# Fitting a nanobody to a DUF1659 domain-containing protein

How do you cover a greasy patch without stranding the polar groups around it? On this DUF1659 domain-containing protein from Alicyclobacillaceae, the site combines helical leucine, valine and alanine side chains with nearby phenylalanines, an aspartate and an asparagine-rich loop. A binder has to displace water from the nonpolar surface while leaving the polar edge with hydrogen-bond partners.

Target sequence: MAQTTELGRVLQLQFNVGTTSKGEIKVKNHNFPHVNPNVADDDLLAVGNALADLFSMPLYQVARTDQVALSVDSSSTVSTSSSSSTNSSGQAAQSNAASGA

Starting nanobody: QVQLVESGGGLVQAGASLRLSCAASGSYDDDDIGVMGWYRQAPGKQRELVAAITNPEDITNYADSVKGRFTISRDRAKNMVYLQMNSLKPEDTAVYYCNFLALRGYRAVDSWGQGTQVTVSS

Backbone model:
């Protein structure tokens, strides 16, 4: 079973600095690392906007990035991905047929 | 909670200098991502940014009207923010406010001081 370990969260200010030759927005990032991962996104956005106002470039987007490490668990590699069973709920719901009388 | 106390205001003549200080009290970490700065409000005018500095990087920004005359700085160990105001002009007359907006623990904290009056006579 793969295990994740949170390595960090970064507040990222993305600034519009022009367009590419293909017409895509050219983005320059400024990163503020070591964000507490429990901070509400509303609070993060408020501080991000305030920080962005100190830069002379137009803000494109306030974003966050989360970095996690992937490793093997010392005890197990069991996959939990068998989200199968709309079938099962259907059968359970239809056990009324057994009670029909 | 964070409390901010400004000091250093007063009445001076044009061309003089003043240094404003903002002391932060309360529990916070000097690594908190945020913005600290000085705003001012003259009678009948909207409050305007004068100078700001980011934390933890010291990215500064100044209003055009004060560039070259005012300098924002900080003392990280003492949680102090300073505004050195040189070559003061009558149009610098205003109440100056210290502001602290930062991520702290799980929340944003937005704090304002009570303000300190700066009056520049011609």
């Amino acid at each position: 079973m793969a295990q994740t370990t949170e390595l960090g969260r970064v507040l990222q200010l993305q600034f519009n600095v022009g367009t590419t030759s293909k017409g895509e927005i050219k983005v320059k990032n400024h990163n503020f690392p070591h964000v507490n991962p429990n901070v509400a996104d509303d609070d993060l956005l408020a501080v991000g906007n305030a920080l962005a106002d100190l830069f002379s470039m137009p803000l494109y987007q306030v974003a966050r990035t989360d970095q996690v490490a992937l490793s093997v668990d010392s005890s197990s590699t069991v996959s939990t991905s068998s989200s199968s069973s709309t079938n099962s709920s259907g059968q359970a719901a239809q056990s009324n047929a057994a009670s029909g009388a | 909670q964070v409390q901010l106390v400004e000091s250093g205001g007063g009445l001076v003549q044009a061309g003089a200098s003043l240094r404003l200080s903002c002391a932060a009290s309360g529990s916070y970490d000097d690594d908190d991502i945020g913005v600290m700065g000085w705003y001012r409000q003259a009678p009948g005018k909207q409050r305007e940014l004068v100078a700001a500095i980011t934390n933890p990087e010291d990215i500064t920004n100044y209003a055009d009207s004060v560039k070259g005359r005012f300098t924002i700085s900080r003392d990280r160990a003492k949680n102090m923010v300073y505004l050195q105001m040189n070559s003061l002009k009558p149009e610098d007359t205003a109440v100056y406010y210290c502001n602290f907006l930062a991520l702290r623990g799980y929340r944003a904290v937005d704090s304002w001081g009570q303000g300190t009056q700066v009056t520049v006579s011609s």

All structures and outcomes here are computed, and none has been checked by experiment. Numbering runs sequentially along each chain, without an antibody scheme. Mutations are always in the binder, and each variant is compared with the working design, the best one so far.

## 1. Val35Met

Binder Val35, in CDR1, rests against target Ala50, Leu51 and Leu54. The predicted affinity of the Val35Met variant comes out far behind the working design. No reliable bound arrangement emerges. Methionine is hydrophobic too, but probably too long for a spot so close to the helix.

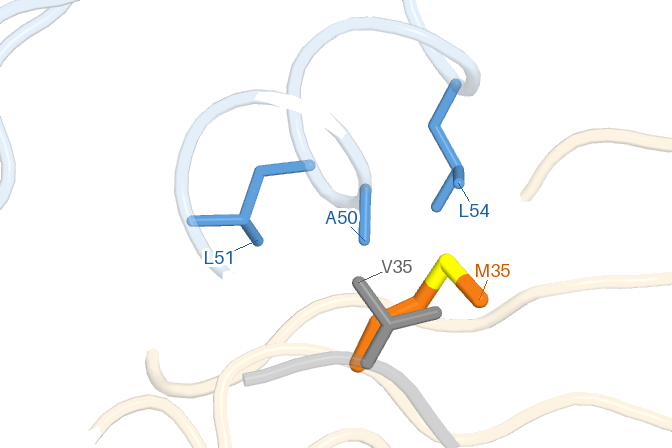
Val35Met laid onto the earlier pose near target Ala50, Leu51 and Leu54, with the old side chain gray, the new one orange and target residues blue. Dashes in these pictures mark polar contacts in a single prediction; a bond that most other predictions lack is treated as absent in the text.

## 2. Ile33Ser

Binder Ile33, also in CDR1, leans on target Phe32. I'd call Ile33Ser a heavy loser for predicted binding. The binder can't be placed with confidence, plausibly because a small, polar serine cannot cover the aromatic ring as isoleucine does.

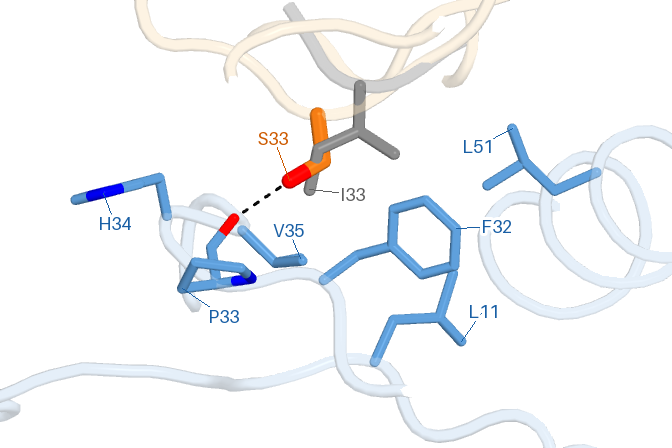
Ile33Ser with target Leu11, Phe32, Pro33, His34, Val35 and Leu51.

## 3. Gly105Ser

Binder Gly105, in CDR3, only grazes target Asn36 and Val39. Following Gly105Ser, the modelled complex shows severely impaired binding. Its geometry is too uncertain to read contacts from. Glycine allows backbone angles that other residues resist, and this loop may need them.

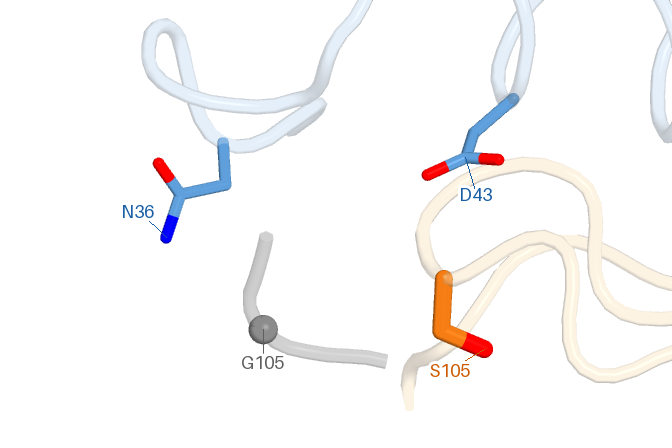
Gly105Ser laid onto the earlier pose, with target Asn36 and Asp43.

## 4. Ile53Thr/Leu103Gly/Gly105Asp

Binder Ile53, in CDR2, brushes target Leu54, and Gly105 skims the target's polar loop. Binder Leu103, in CDR3, nestles among target Val35, Asp43, Leu44 and Val47. Here the combination sharply lowers predicted binding, leaving no credible complex. Removing leucine's side chain and replacing the glycine are both suspects, but their effects can't be separated.

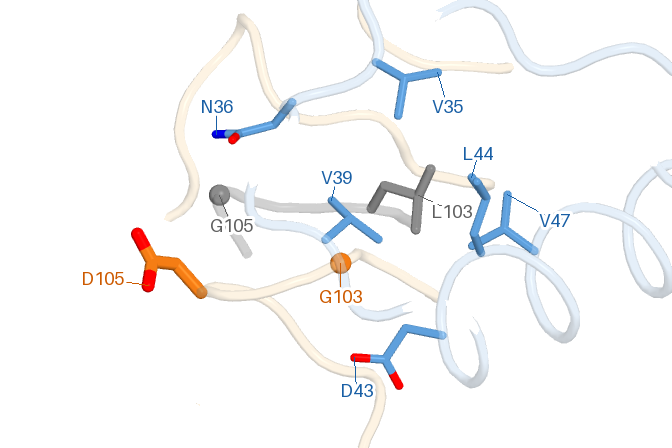
Leu103Gly and Gly105Asp with target Val35, Asn36, Val39, Asp43, Leu44 and Val47.

## 5. Ile33Lys/Thr54Ile/Tyr106Leu

Binder Ile33 meets target Phe32, Thr54 in CDR2 meets target Leu51 and Leu54, and Tyr106 in CDR3 meets target Asn36 and Asn38. This set, compared with the working design, is predicted to reduce affinity greatly. The binding mode is unresolved. A charge at position 33 could be costly on a nonpolar surface, though no single mutation can be blamed.

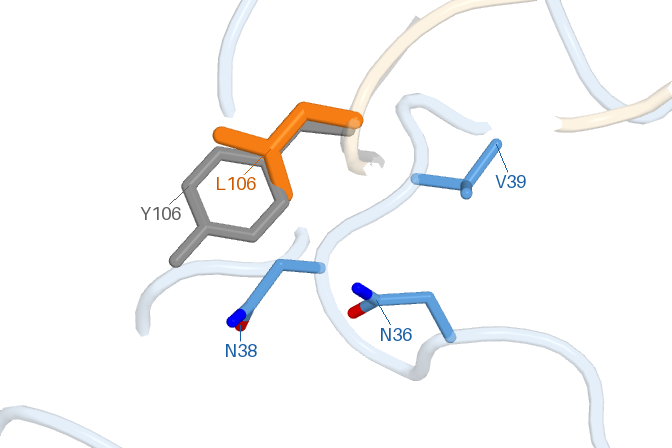
Tyr106Leu with target Asn36, Asn38 and Val39.

## 6. Tyr106Lys

Binder Tyr106 lays its ring against target Asn36 and Asn38. The computed affinity of the Tyr106Lys variant comes out ahead, and it becomes the working design. Lysine keeps the Asn38 contact, and its backbone hydrogen-bonds to that of target Ala40. A flexible polar side chain may suit this polar edge better than a bulky ring.

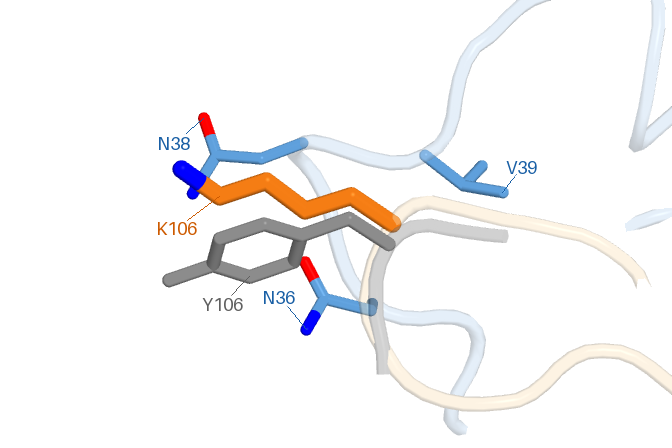
Tyr106Lys with target Asn36, Asn38 and Val39.

## 7. Ile59Phe/Leu101Ile/Arg107Lys

Binder Ile59, in CDR2, touches target Phe55. In CDR3, Leu101 touches target Val47, and Arg107 forms a salt bridge with target Asp43. I'd call this trio a loser for predicted binding.

Binder Phe59 reaches target Leu54 as well as Phe55, but Ile101 trades target Val47 for Ala50, and Lys107 makes only glancing contact with target Val39 and Asp43. The backbone bond to target Ala40 also goes. Losing the salt bridge and the Val47 contact may outweigh the gains.

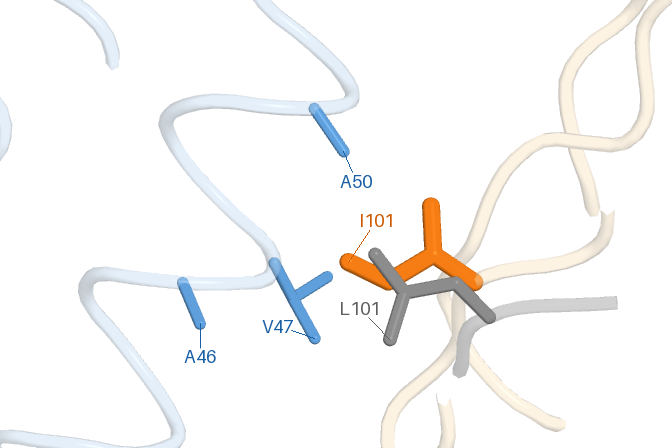
Leu101Ile with target Ala46, Val47 and Ala50.

## 8. Gly105Tyr

Binder Gly105 sits at the fringe of target Asn36 and Val39. Following Gly105Tyr, the complex is predicted to show impaired binding. The ring adds no firm contact, and binder Lys106 loses its backbone bond to target Ala40. Since both small serine and large tyrosine fare poorly, I suspect backbone shape matters more than room.

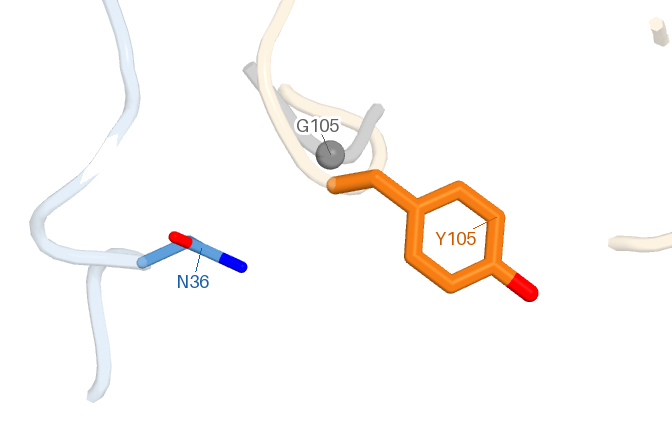
Gly105Tyr beside target Asn36.

## 9. Thr54Lys/Ala102Ile/Gly105Pro

Binder Thr54 sits against target Leu51 and Leu54, while in CDR3 Ala102 lightly touches target Val47 and Gly105 borders the polar loop. Here the mutations lower computed binding drastically, and no trustworthy pose remains. Burying lysine among leucines or stiffening the loop with proline might each suffice, and the larger residue at 102 could contribute.

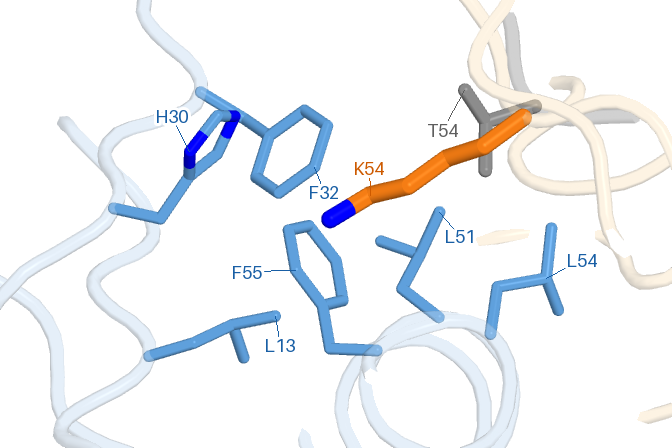
Thr54Lys laid onto the earlier pose, with target Leu13, His30, Phe32, Leu51, Leu54 and Phe55.

## 10. Thr54Val

Binder Thr54 presents a partly polar side chain to target Leu51 and Leu54. Thr54Val, compared with the working design, is predicted to roughly preserve affinity, and is not carried forward. Valine keeps both leucines and adds target Phe32, while binder Asn61 gains a hydrogen bond to the backbone of target Leu54. The extra contacts bring no clear benefit, but the hydroxyl appears dispensable.

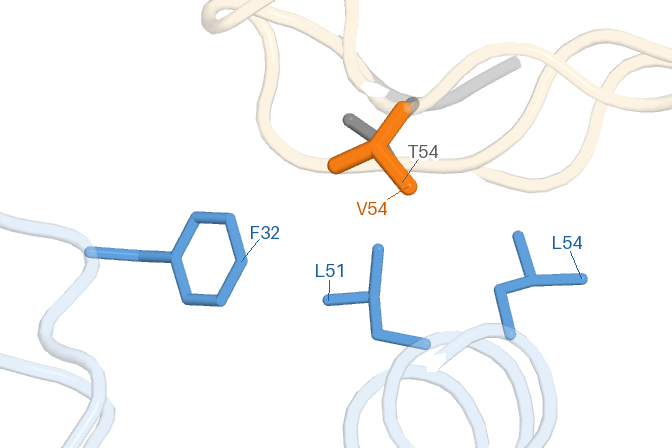
Thr54Val with target Phe32, Leu51 and Leu54.

## 11. Lys106Asn

Binder Lys106 contacts target Asn38 and bonds through its backbone to target Ala40. The predicted affinity of the Lys106Asn variant comes out about even, so lysine stays. Asparagine retains the Asn38 contact without the backbone bond. That suggests neither the bond nor the positive charge is essential, and weakens the lost bond as an explanation for variants 7 and 8.

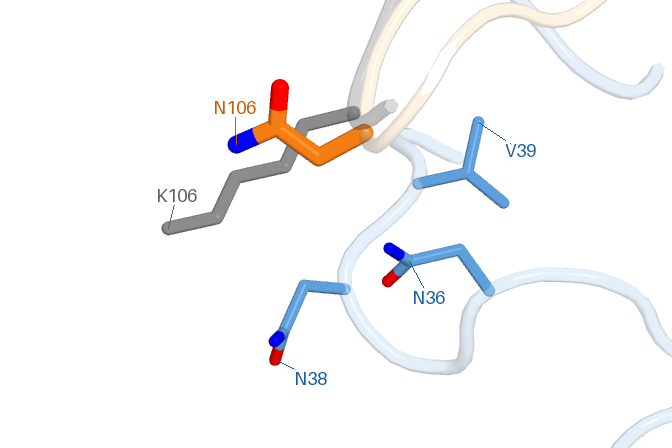
Lys106Asn with target Asn36, Asn38 and Val39.

## 12. Gly34Pro

Binder Gly34, in CDR1, makes marginal contact with target Val47 and Leu51. I'd call Gly34Pro a major loser for modelled binding. No dependable pose is found. Proline restricts the backbone and removes its amide hydrogen, which could displace the neighboring binder residues Ile33 and Val35.

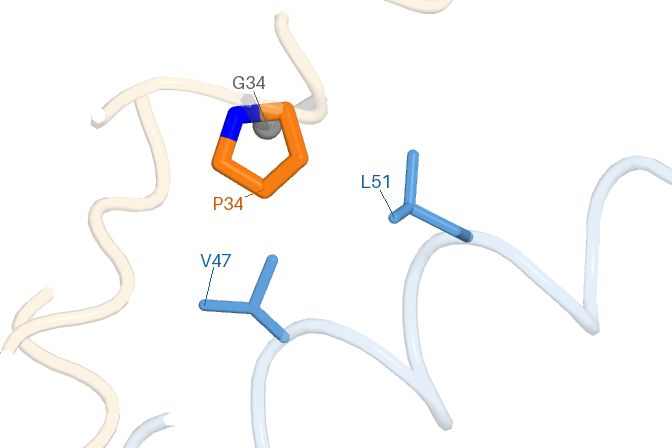
Gly34Pro laid onto the earlier pose, with target Val47 and Leu51.

## 13. Leu101Phe

Binder Leu101 meets the target helix at Val47. Following Leu101Phe, the modelled complex shows improved binding, and this becomes the working design. Phenylalanine keeps target Val47 and spreads over Ala46 and Ala50. Those short alanines probably leave a shallow nonpolar shelf that a flat ring covers better than leucine can.

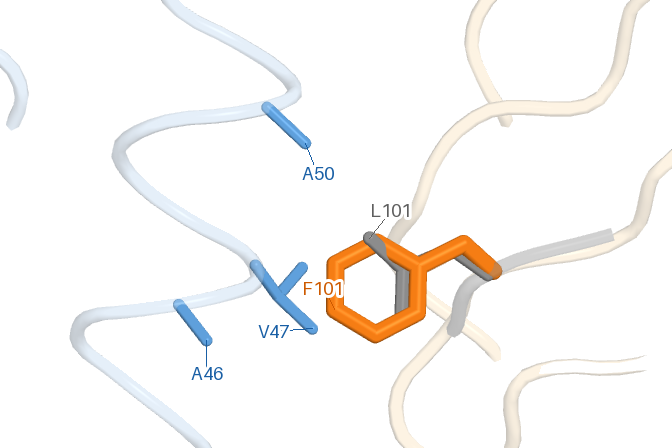
Leu101Phe with target Ala46, Val47 and Ala50.

## 14. Thr54Ile/Arg104Thr/Lys106Asp

Binder Thr54 contacts target Leu51 and Leu54, Arg104 in CDR3 has no steady partner, and Lys106 contacts target Asn38 and the Ala40 backbone. Here the combination raises predicted binding, and all three mutations enter the working design.

Binder Ile54 keeps the leucines and adds target Phe32 and Phe55. Thr104 stays unengaged, Asp106 keeps target Asn38 without the Ala40 bond, and the Gly105 backbone now hydrogen-bonds to target Asn36. Contacts lapse between binder Val35 and target Ala50, binder Ile59 and target Phe55, and binder Arg107 and target Asp43.

Fuller occupation of the hydrophobic cluster is an appealing explanation, but no variant isolates it, and Thr54Ile was also part of variant 5.

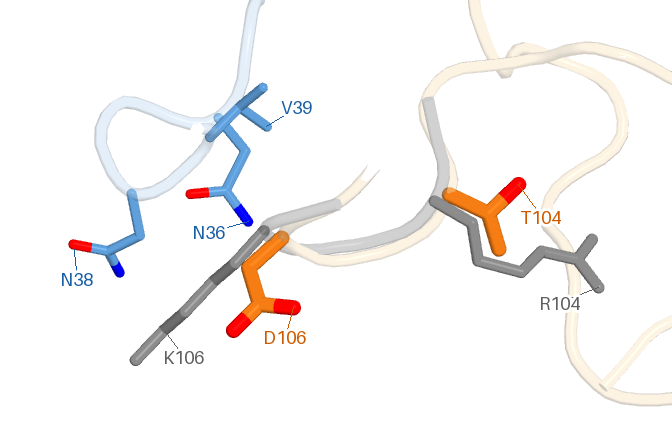
Lys106Asp and Arg104Thr with target Asn36, Asn38 and Val39.

## 15. Asp29Ser

Binder Asp29, in CDR1, has no lasting contact with the target. Asp29Ser, compared with the working design, is predicted to leave affinity much the same, and is not kept. Serine makes no steady contact either, so the charge here seems to matter little.

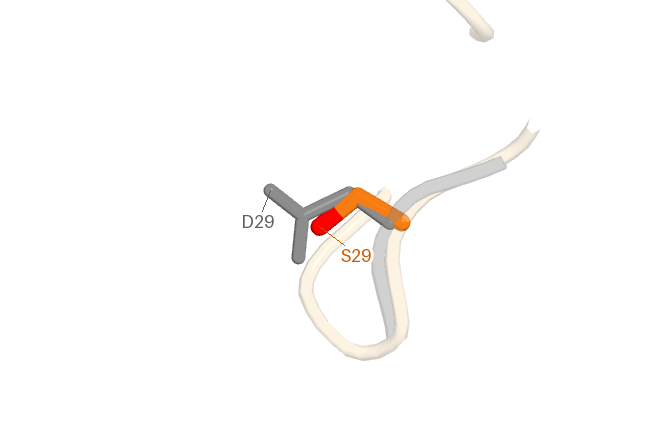
Asp29Ser, with no target residue close enough to draw.

## 16. Tyr28Phe

Binder Tyr28, next door in CDR1, also lies off the interface. The computed affinity of the Tyr28Phe variant comes out roughly even, and tyrosine stays. Phenylalanine finds no partner, and the missing hydroxyl presumably had no role in recognition.

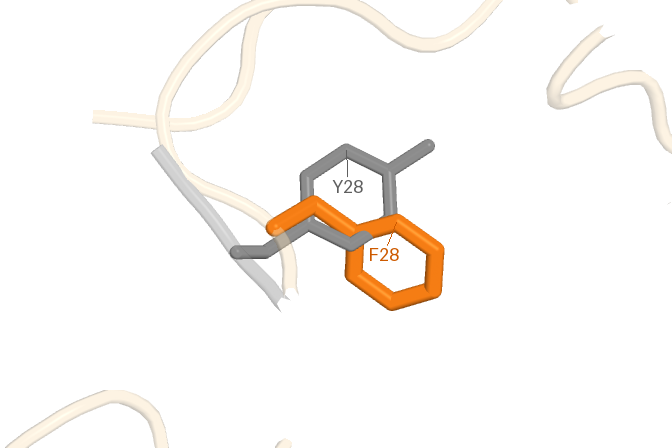
Tyr28Phe, with no target residue near enough to show.

## 17. Asn61Pro/Leu103Phe/Asp106Pro

Binder Asn61, in CDR2, touches target Leu54 and hydrogen-bonds to its backbone. Binder Leu103 fits against target Leu44 and Val47, and Asp106 against target Asn38. I'd call this set a big loser for predicted binding. The complex becomes too uncertain to interpret. The prolines may distort the backbone, or phenylalanine may overfill leucine's space.

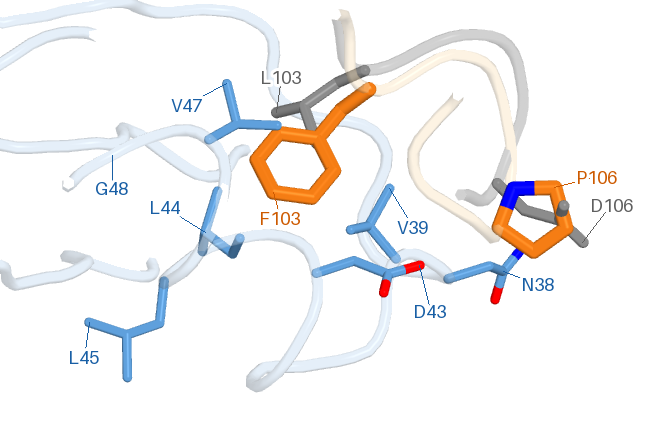
Leu103Phe and Asp106Pro laid onto the earlier pose, with target Asn38, Val39, Asp43, Leu44, Leu45, Val47 and Gly48.

## 18. Glu57Tyr/Asn61Phe/Ala108Tyr

Binder Glu57, in CDR2, hydrogen-bonds to target His30 and touches Phe32. Binder Asn61 bonds to the target Leu54 backbone, and Ala108, in CDR3, rests on target Asp43 and bonds to it through the main chain. Following these mutations, the complex is predicted to show greatly impaired binding.

The rings do find partners. Binder Tyr57 contacts target Phe32 and Pro33 and bonds to the Pro33 backbone, Phe61 contacts target Leu54 and Phe55, and Tyr108 contacts target Asp43, Ala46 and Val47. But the original hydrogen bonds vanish, and binder Ile54, Phe101 and Leu103 lose target Phe55, Ala46 and Leu44 respectively. The added bulk probably unseats a better fit.

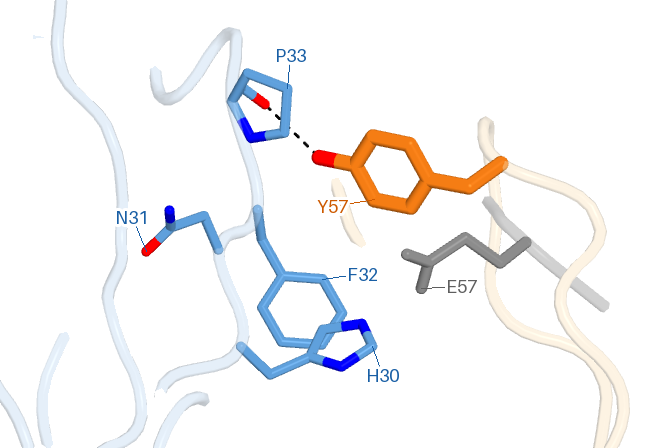
Glu57Tyr with target His30, Asn31, Phe32 and Pro33.

## 19. Pro56Ile/Phe101Leu/Asp106Tyr

Binder Pro56, in CDR2, just reaches target Phe32. Binder Phe101 covers target Ala46, Val47 and Ala50, and Asp106 touches target Asn38. Here the combination lowers predicted binding steeply.

Binder Ile56 settles against target Phe32 and Tyr106 regains target Asn36, but Leu101 retains only target Val47. The hydrogen bonds from binder Asn61 and Gly105 disappear. Restoring the starting residues at 101 and 106 likely undoes earlier gains, though losing the proline could also matter.

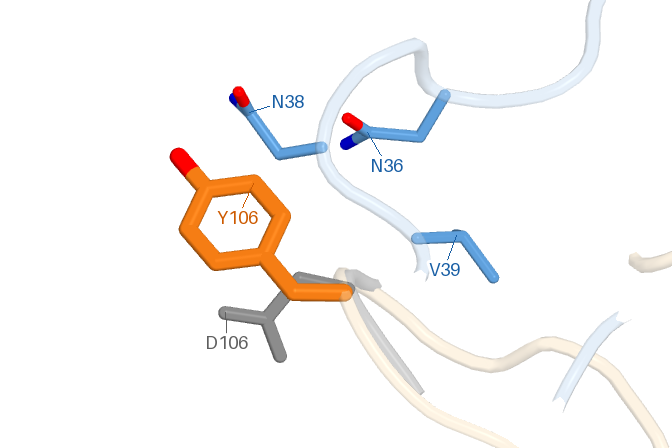
Asp106Tyr with target Asn36, Asn38 and Val39.

## What this target wants

The best design is variant 14, which differs from the start by Thr54Ile/Leu101Phe/Arg104Thr/Tyr106Asp. Its predicted binding is far better than the starting nanobody's, although the modelled interface is only moderately confident.

Final sequence: QVQLVESGGGLVQAGASLRLSCAASGSYDDDDIGVMGWYRQAPGKQRELVAAIINPEDITNYADSVKGRFTISRDRAKNMVYLQMNSLKPEDTAVYYCNFFALTGDRAVDSWGQGTQVTVSS

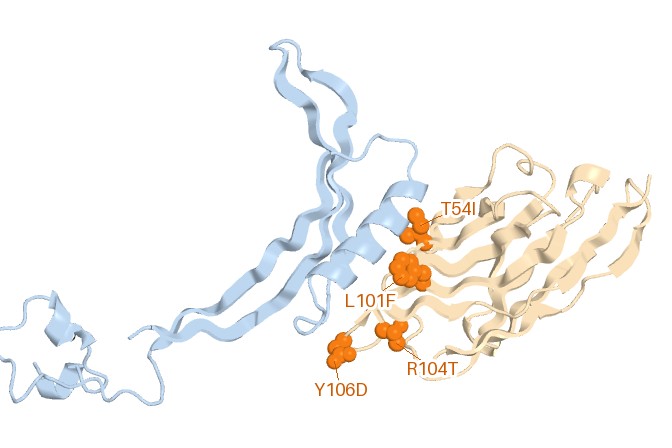
The whole final complex, with the target pale blue, the binder pale orange and side chains that differ from the start as orange spheres.

The predictions favor a hydrophobic center with carefully sized side chains. Binder Ile33 covers target Phe32, compact Val35 meets target Leu51 and Leu54, and Ala52 adjoins target Leu54. Position 54 accepts a branched nonpolar residue among the target's leucines and phenylalanines. Along the helix, binder Leu103 sits against target Leu44 and Val47, while an aromatic ring at 101 is the best-supported gain in packing.

At the edges, they favor keeping hydrogen bonds from binder Glu57 to target His30, from binder Asn61 to the target Leu54 backbone, and from the binder backbone at Gly105 and Ala108 to target Asn36 and Asp43 respectively. Position 106 appears to suit a nonaromatic polar residue, with no particular charge required, and positions 28 and 29 tolerate modest changes.

Avoid serine at 33, methionine at 35, proline at 34 and replacements for Gly105. With less certainty, since they were tried only in combinations, the predictions also disfavor lysine in the hydrophobic center, shrinking or enlarging Leu103, and exchanging the edge's hydrogen bonds for aromatic bulk.